# Editing a minibinder against a cupin domain-containing protein

The target was a cupin domain-containing protein from Gammaproteobacteria.

Target sequence: APASGYRRRQVGARDPRSGCEMVEVEIPANARLDYPRWGGRPYRQRLWLVEGALRVDYGEQSFHLQRGDRLDFGVDRAVTFATAGQACRYLLV

Starting minibinder: GLLDLGEDLEELEEDFDEFASSVMKSKDSDEAKEKARKFIRYLLKKYGEKNKKVILKVGRVLILYNLYDGRGMPYIQAKEVYDAFADEVN

Backbone model:
């Protein structure tokens, strides 16, 4: 089952050659999503914050995103997405 | 098929949900994959080795549903979790 309040919507078809896809995600206020670091083949994620605010921790770095901000990060370190009093909506590739 | 898994199917779905939560708490991909390997052996013990093929088929759907769709783990990572799960017993 999905995490409470987390909503994911696929935007367009997944690229069958690379497996890349764009998703639209909504995270409610006062939420936290933790992702383990992932070894092996490197790849990048790109996030575009459409509405709200979002903190992204990428390893020991913290990025405080506001509407319109973008972030490019890897998977080789643990990642946390956290919201405070404001929900957020973003695109992720 | 195992359509007589009616009540077992609900329990199986709960098992995958709990597994998915545990995976997301892993330190790294190696720990996540080891949890996947232990999980398939647990399922075979719990539900019987004769259900291996069904468990693998349902497991592919439920791992992607719980990790990718439900928790936002990148698709390729959720696939790697399934591969560790399936490869353990193939």

All structures and changes in binding described here were computed predictions, not measurements.

## Design 1: D28A and G70L

Together, D28A and G70L made a much poorer predicted binder. In the parent sequence, loop residue Asp28 lay against the target's Arg37 and formed a salt bridge with it, while Gly70 in helix 3 shared a backbone hydrogen bond with the target's Ala3. The variant could not be placed reliably on the target. Alanine cannot form the salt bridge, and leucine may have crowded a close backbone approach, so either edit could have been responsible.

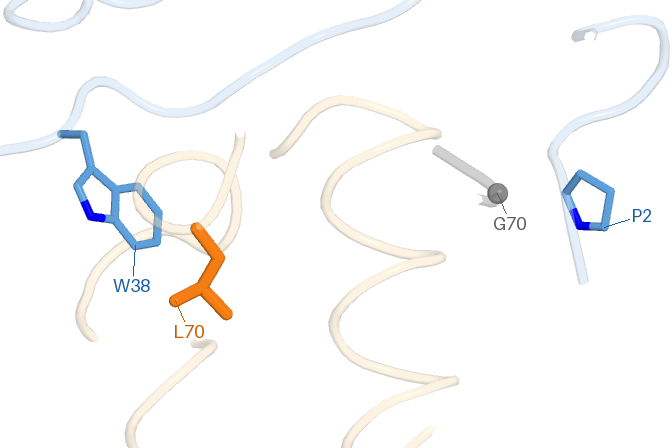
G70L near target Pro2 and Trp38, overlaid on the parent's pose, with the old side chain gray, the new one orange and target residues blue. In every panel, a dashed line is a polar contact in that particular model; the text counts only contacts that most of the models share.

## Design 2: E80K

With E80K, predicted affinity fell sharply. Glu80, in the binder's helix 4, had rested against the target's Trp38 and hydrogen-bonded to it. A carboxylate can accept a hydrogen bond from the indole NH, whereas a charged lysine side chain cannot. That may explain why no convincing complex emerged.

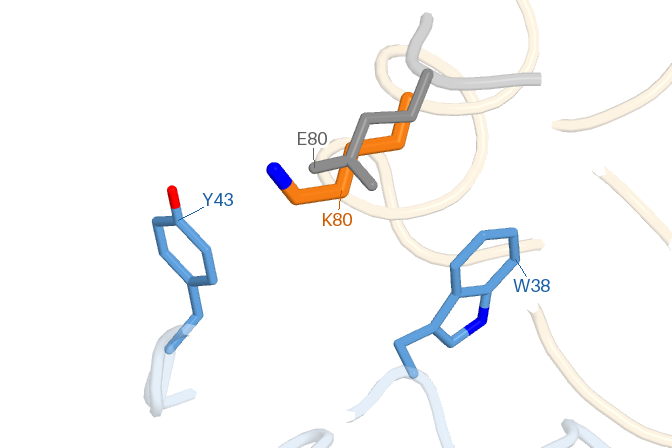
E80K beside the target's Trp38 and Tyr43.

## Design 3: S26G and M73A

Predicted binding was far weaker with S26G and M73A. Both sat in binder loops, where Ser26 had only grazed the target's Pro36 and Met73 had leaned on its Trp38. The variant's binding mode was uncertain. Trimming methionine probably removed hydrophobic cover from the tryptophan, and glycine may have loosened its loop, but the two effects could not be separated.

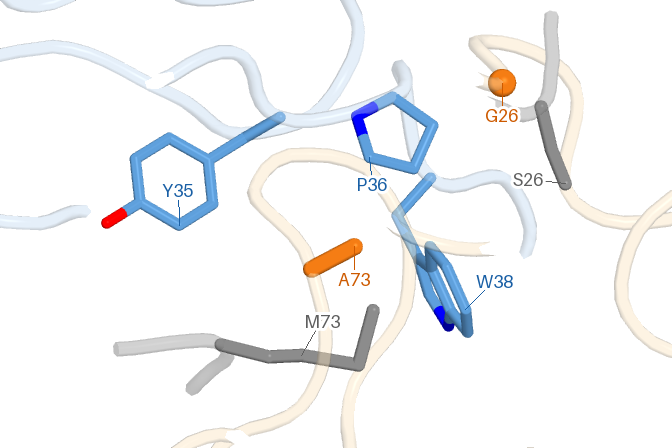
M73A and S26G overlaid on the parent's pose, with target Tyr35, Pro36 and Trp38.

## Design 4: G72D

G72D made the modelled interaction much weaker. The binder's loop residue Gly72 had lightly touched the target's Tyr6, Arg8 and Tyr35. Aspartate might seem a good partner for that arginine, yet the variant found no dependable placement. Perhaps there was too little room for a side chain, or the loop needed backbone angles that glycine adopts most easily.

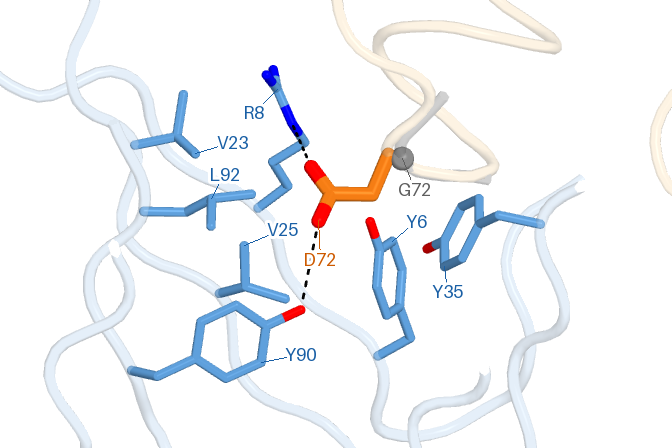
G72D among target residues including Tyr6, Arg8 and Tyr35.

## Design 5: D69E and P74R

With D69E and P74R, predicted affinity rose. Position 69 in the binder's helix 3 only brushed the target's Tyr6 and Arg8, before and after. Loop position 74 changed more: proline had contacted just the target's Tyr43, whereas arginine stretched along Glu21, Tyr43, Gln45 and Leu92, forming a salt bridge with Glu21 and a hydrogen bond with Tyr43.

Arginine's long aliphatic stem and charged tip suit such a mixed patch, making it the likelier contributor, although neither edit was tested alone. The gain came despite the loss of the backbone hydrogen bond between binder Gly70 and target Ala3. Both edits entered the parent sequence.

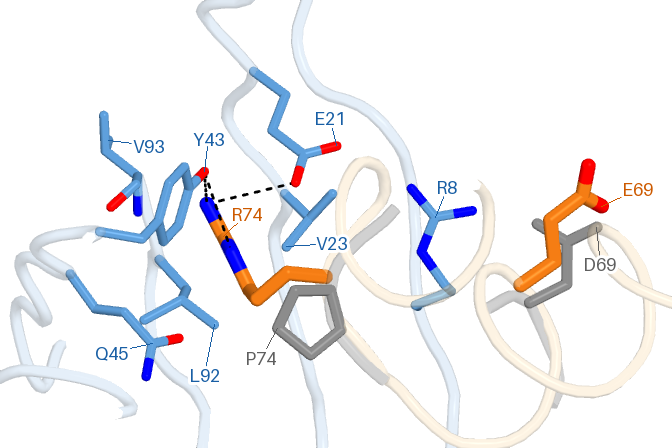
P74R and D69E with target residues including Arg8, Glu21, Tyr43, Gln45 and Leu92.

## Design 6: D28F and Y75F

Combining D28F with Y75F left predicted affinity far lower. Asp28 had paired with the target's Arg37. Tyr75, in the binder's helix 4, had lain against the target's Arg14 and hydrogen-bonded through its backbone to Glu21. The new complex was too uncertain to interpret. Losing the salt bridge was a plausible cause, as in design 1, but the missing tyrosine hydroxyl could also have mattered.

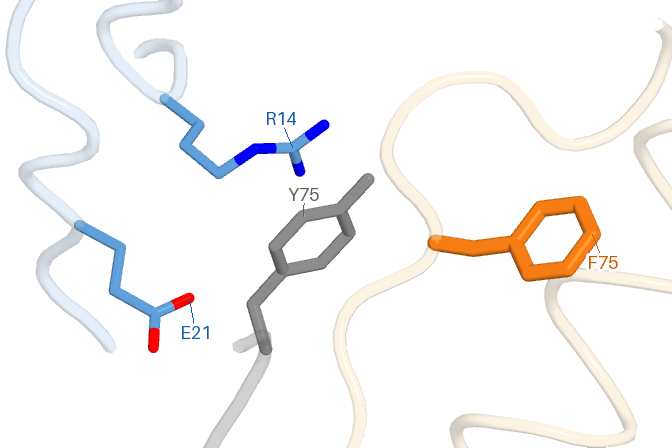
Y75F superimposed on the parent's pose, near target Arg14 and Glu21.

## Design 7: I76P

I76P produced a better predicted binder. Isoleucine and proline both sat against the target's Tyr43, so the contacts at this position did not explain the gain. Position 76 lay near the start of the binder's helix 4, where proline is often well tolerated, and its rigid ring may have steadied the segment carrying Arg74. The edit joined D69E and P74R in the parent sequence.

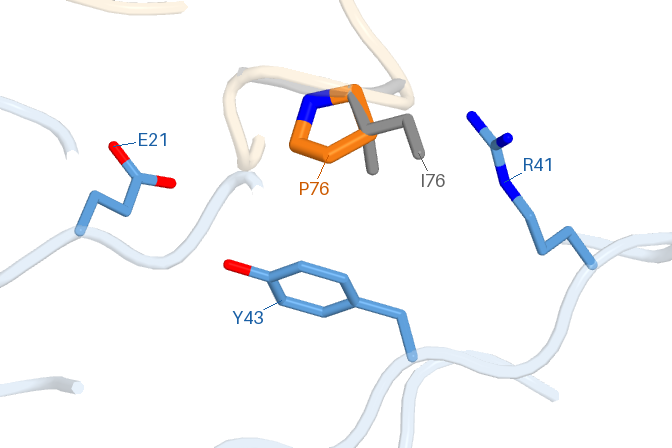
I76P with the target's Glu21, Arg41 and Tyr43.

## Design 8: A32V and K50E

Predicted binding was weaker after A32V and K50E. Ala32, in the binder's helix 2, had nestled against the target's Trp38. Valine kept that contact and also reached Pro36, while binder Lys27 gained a backbone hydrogen bond to target Arg37. Loop position 50 had no lasting target contact with either side chain.

The added contacts did not account for the decline. A branched valine may have fitted the helix less well, or the charge reversal may have acted indirectly. Neither edit was kept.

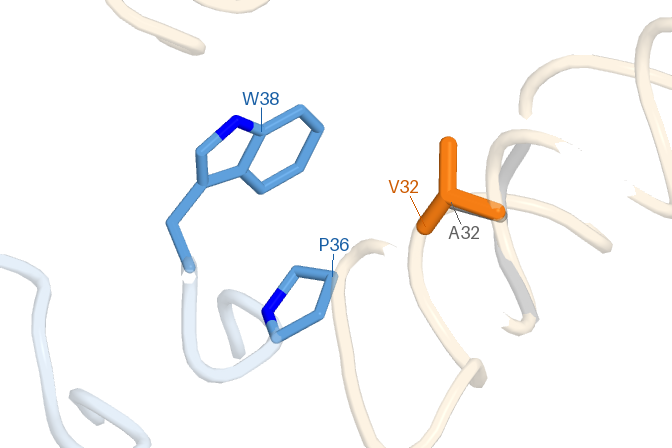
A32V beside the target's Pro36 and Trp38.

## Design 9: R74E and Y75A

The modelled interaction became far weaker with R74E and Y75A. Binder Glu74 still touched the target's Tyr43 and found a salt bridge with its Arg8, but gave up arginine's contacts with Glu21, Gln45 and Leu92. Binder Ala75 made no consistent contact, abandoning target Arg14 and the backbone bond to Glu21.

Nearby, binder Tyr68 lost hydrogen bonds to target Gln10 and Glu21, while binder Lys27 gained a backbone bond to target Arg37. The new interactions apparently could not replace the network around Glu21, though each edit's share was unclear.

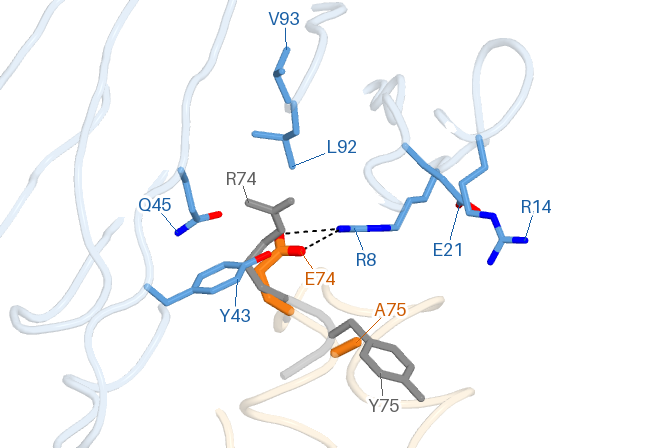
R74E and Y75A with target residues including Arg8, Arg14, Glu21 and Tyr43.

## Design 10: R71Y

R71Y left predicted affinity about the same. Like the arginine it replaced in helix 3, tyrosine hydrogen-bonded to the backbone of target Ala1 and used its own backbone to bond to target Tyr35. It also settled against the target's Ala1 and Pro2, and binder Tyr68 gained a backbone bond to target Arg8. However, binder Asp17 lost its hold on Ala1. Gains and losses seemed to cancel, and the parent sequence retained Arg71.

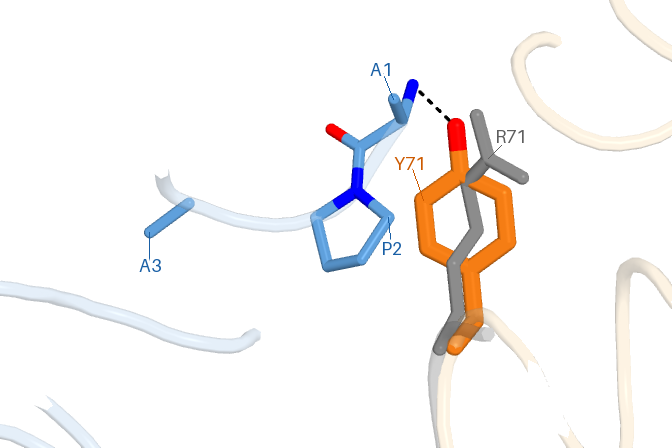
R71Y next to the target's Ala1, Pro2 and Ala3.

## Design 11: S21E and M73Y

The variant carrying S21E and M73Y was a far poorer predicted binder. Position 21 in helix 1 made no persistent target contact as serine or glutamate. Tyr73 spread across the target's Tyr35, Pro36 and Trp38, where methionine had engaged only Trp38, and binder Tyr68 gained a backbone bond to target Arg8.

Meanwhile, binder Asp17 and Arg74 lost their packing against target Ala1 and Tyr43, respectively. The bulky ring may have shifted the interface, although this pair alone could not exclude an effect of S21E.

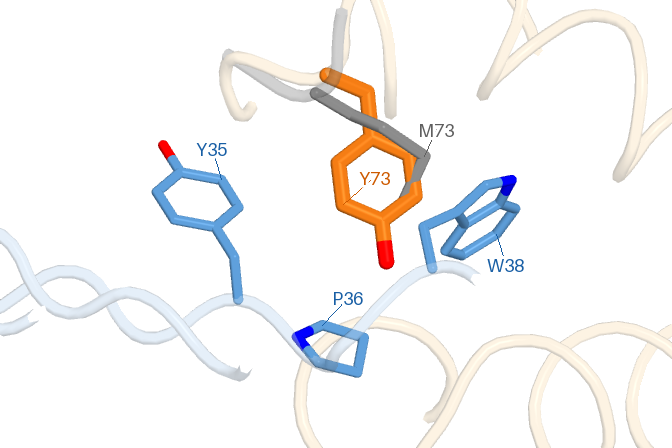
M73Y with the target's Tyr35, Pro36 and Trp38.

## Design 12: Q77L

Predicted binding was essentially unchanged by Q77L. Gln77, in the binder's helix 4, had rested on the target's Trp38. Leucine preserved that contact and added target Arg41 and Val75. Binder Glu80 also gained a salt bridge with Arg41, while binder Tyr68 lost its hydrogen bond to target Gln10. The site appeared to accept either a polar or a hydrophobic side chain of this size, and Gln77 stayed.

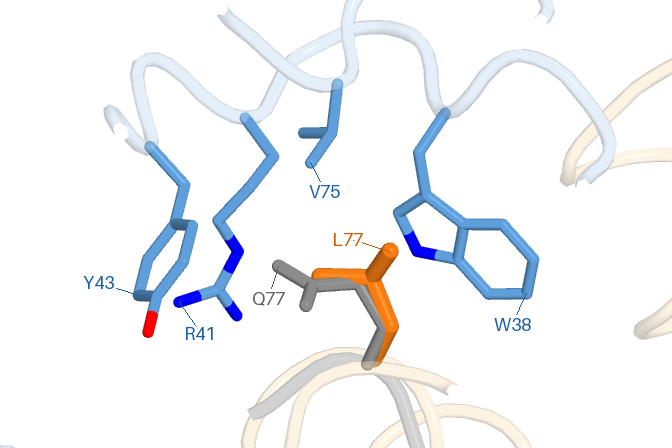
Q77L among the target's Trp38, Arg41, Tyr43 and Val75.

## Design 13: S26F

S26F caused a steep fall in predicted affinity. In the parent sequence, Ser26 now sat snugly against the target's Pro36, but the larger phenylalanine only skimmed it. Binder Ala32 also lost contact with target Trp38, although binder Lys27 gained a backbone bond to target Arg37. The ring probably did not fit the space serine had occupied and rearranged the loop.

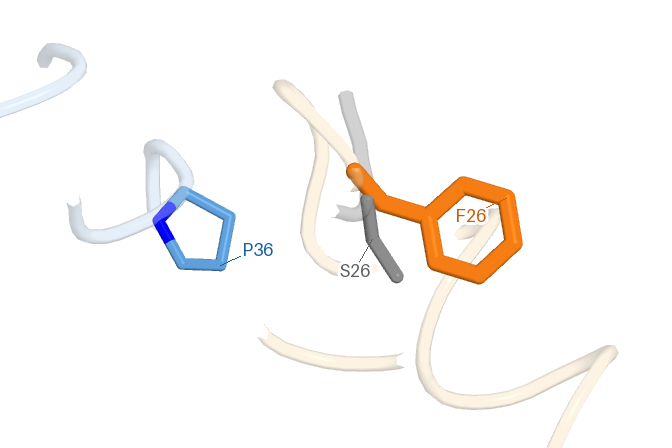
S26F beside the target's Pro36.

## Design 14: M73Y

On its own, M73Y made predicted binding much weaker. Tyrosine again extended beyond the target's Trp38 to Tyr35 and Pro36, and the backbones of binder Tyr73 and Tyr68 both bonded to target Arg8. However, Tyr68 lost its earlier hydrogen bond to Arg8, binder Tyr75 lost its backbone bond to target Glu21, and binder Asp17 no longer packed against target Ala1. Binder Arg74 also ended up near the like-charged Arg8.

S21E had therefore not been needed for a loss like that in design 11. A flexible methionine seemed to fit where a rigid ring disturbed its neighbours.

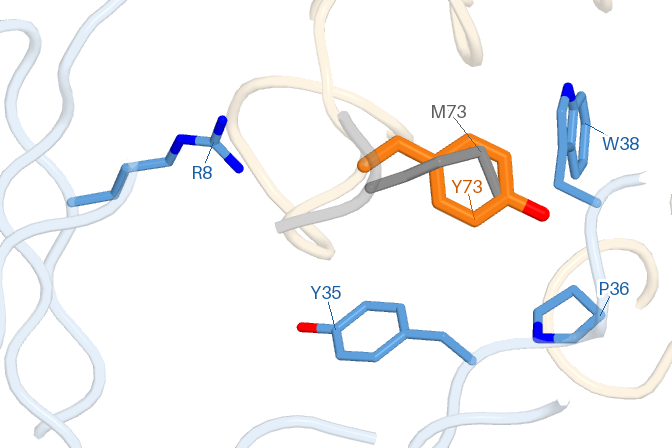
M73Y with the target's Arg8, Tyr35, Pro36 and Trp38.

## Design 15: A32K

Predicted affinity was far lower with A32K. The methyl group of binder Ala32 had fitted against the target's Trp38, and with lysine there was no trustworthy model of the complex. A long, charged side chain was probably too much for this space. Design 8 was also consistent with a preference for a small residue, though its second edit clouded the comparison.

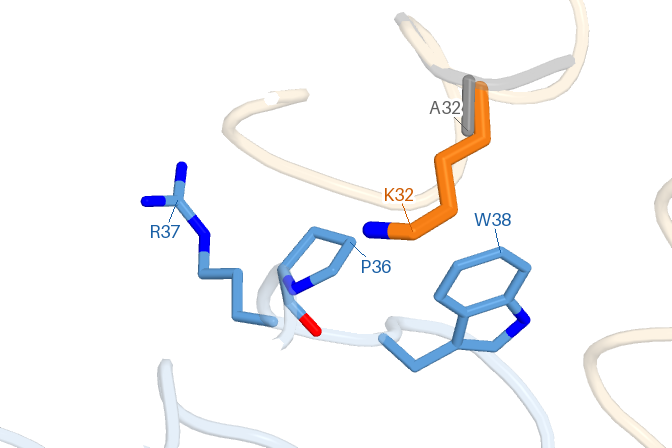
A32K overlaid on the parent's pose, near target Pro36, Arg37 and Trp38.

## Design 16: R74N

R74N greatly weakened the modelled interaction. Binder Arg74 had formed a salt bridge with the target's Glu21, hydrogen-bonded to that residue's backbone and to Tyr43 and Gln45, and lain against Leu92. Asparagine made only glancing contact with target Tyr43, Gln45 and Val75. Hydrogen bonds from binder Tyr68 to target Gln10 and from binder Tyr75 to target Glu21 disappeared too.

Binder Gln77 picked up contacts with target Tyr43 and Val75, and binder Glu80 bonded to Tyr43, but these did not compensate. This single edit supported the inference that position 74 benefited from arginine's reach and positive charge.

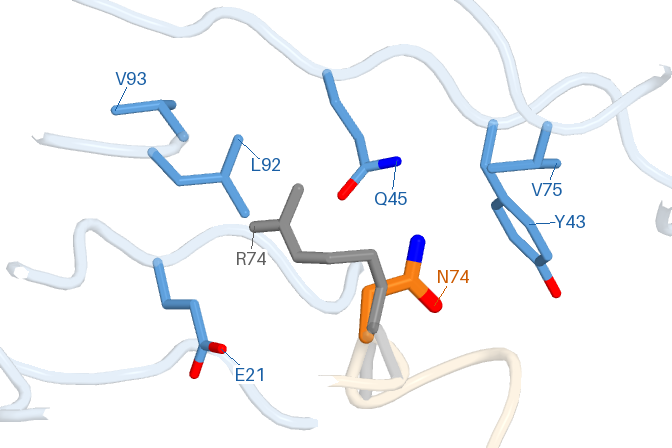
R74N with target residues including Glu21, Tyr43, Gln45 and Val75.

## The resulting binder

The best overall was design 7, which carried D69E, P74R and I76P and was a far better predicted binder than the starting sequence. Its interface was modelled with confidence.

Final sequence: GLLDLGEDLEELEEDFDEFASSVMKSKDSDEAKEKARKFIRYLLKKYGEKNKKVILKVGRVLILYNLYEGRGMRYPQAKEVYDAFADEVN

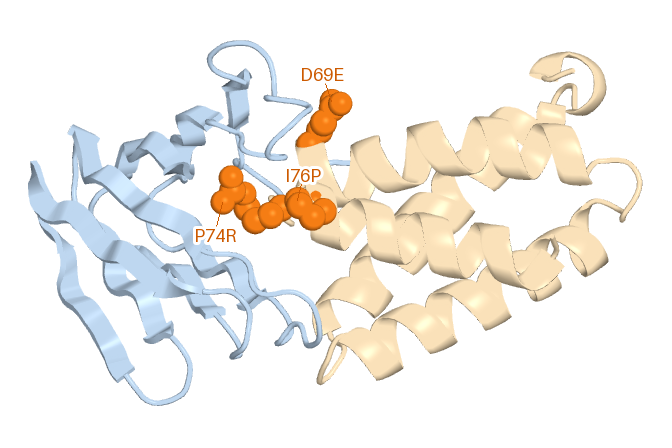
The whole final complex, with the target pale blue, the binder pale orange and side chains that differ from the start as orange spheres.

## What this target wants from a binder

The predictions favored a close fit around the target's Trp38, supplied by binder Ser29, Ala32, Met73, Gln77, Glu80 and Val81. The preferred side chains were a small one at 32, a flexible hydrophobic one at 73 and a hydrogen-bond acceptor at 80, while 77 accepted glutamine or leucine. Alongside, a small Ser26 suited target Pro36. An acidic Asp28 complemented target Arg37, although it was never edited alone.

At the patch formed by the target's Glu21, Tyr43, Gln45 and Leu92, the predictions favored a long, positive arginine at binder position 74, with proline at 76. Binder Tyr68 and Tyr75 extended this network to the target's Arg8, Gln10 and Arg14. Near the target's Ala1, binder position 71 tolerated arginine or tyrosine.

The predictions argued against lysine at binder positions 32 and 80, aromatic bulk at 26 and 73, aspartate in place of Gly72, and short or acidic residues at 74. Extra contacts alone were a poor guide, since larger side chains often touched more of the target without raising predicted affinity.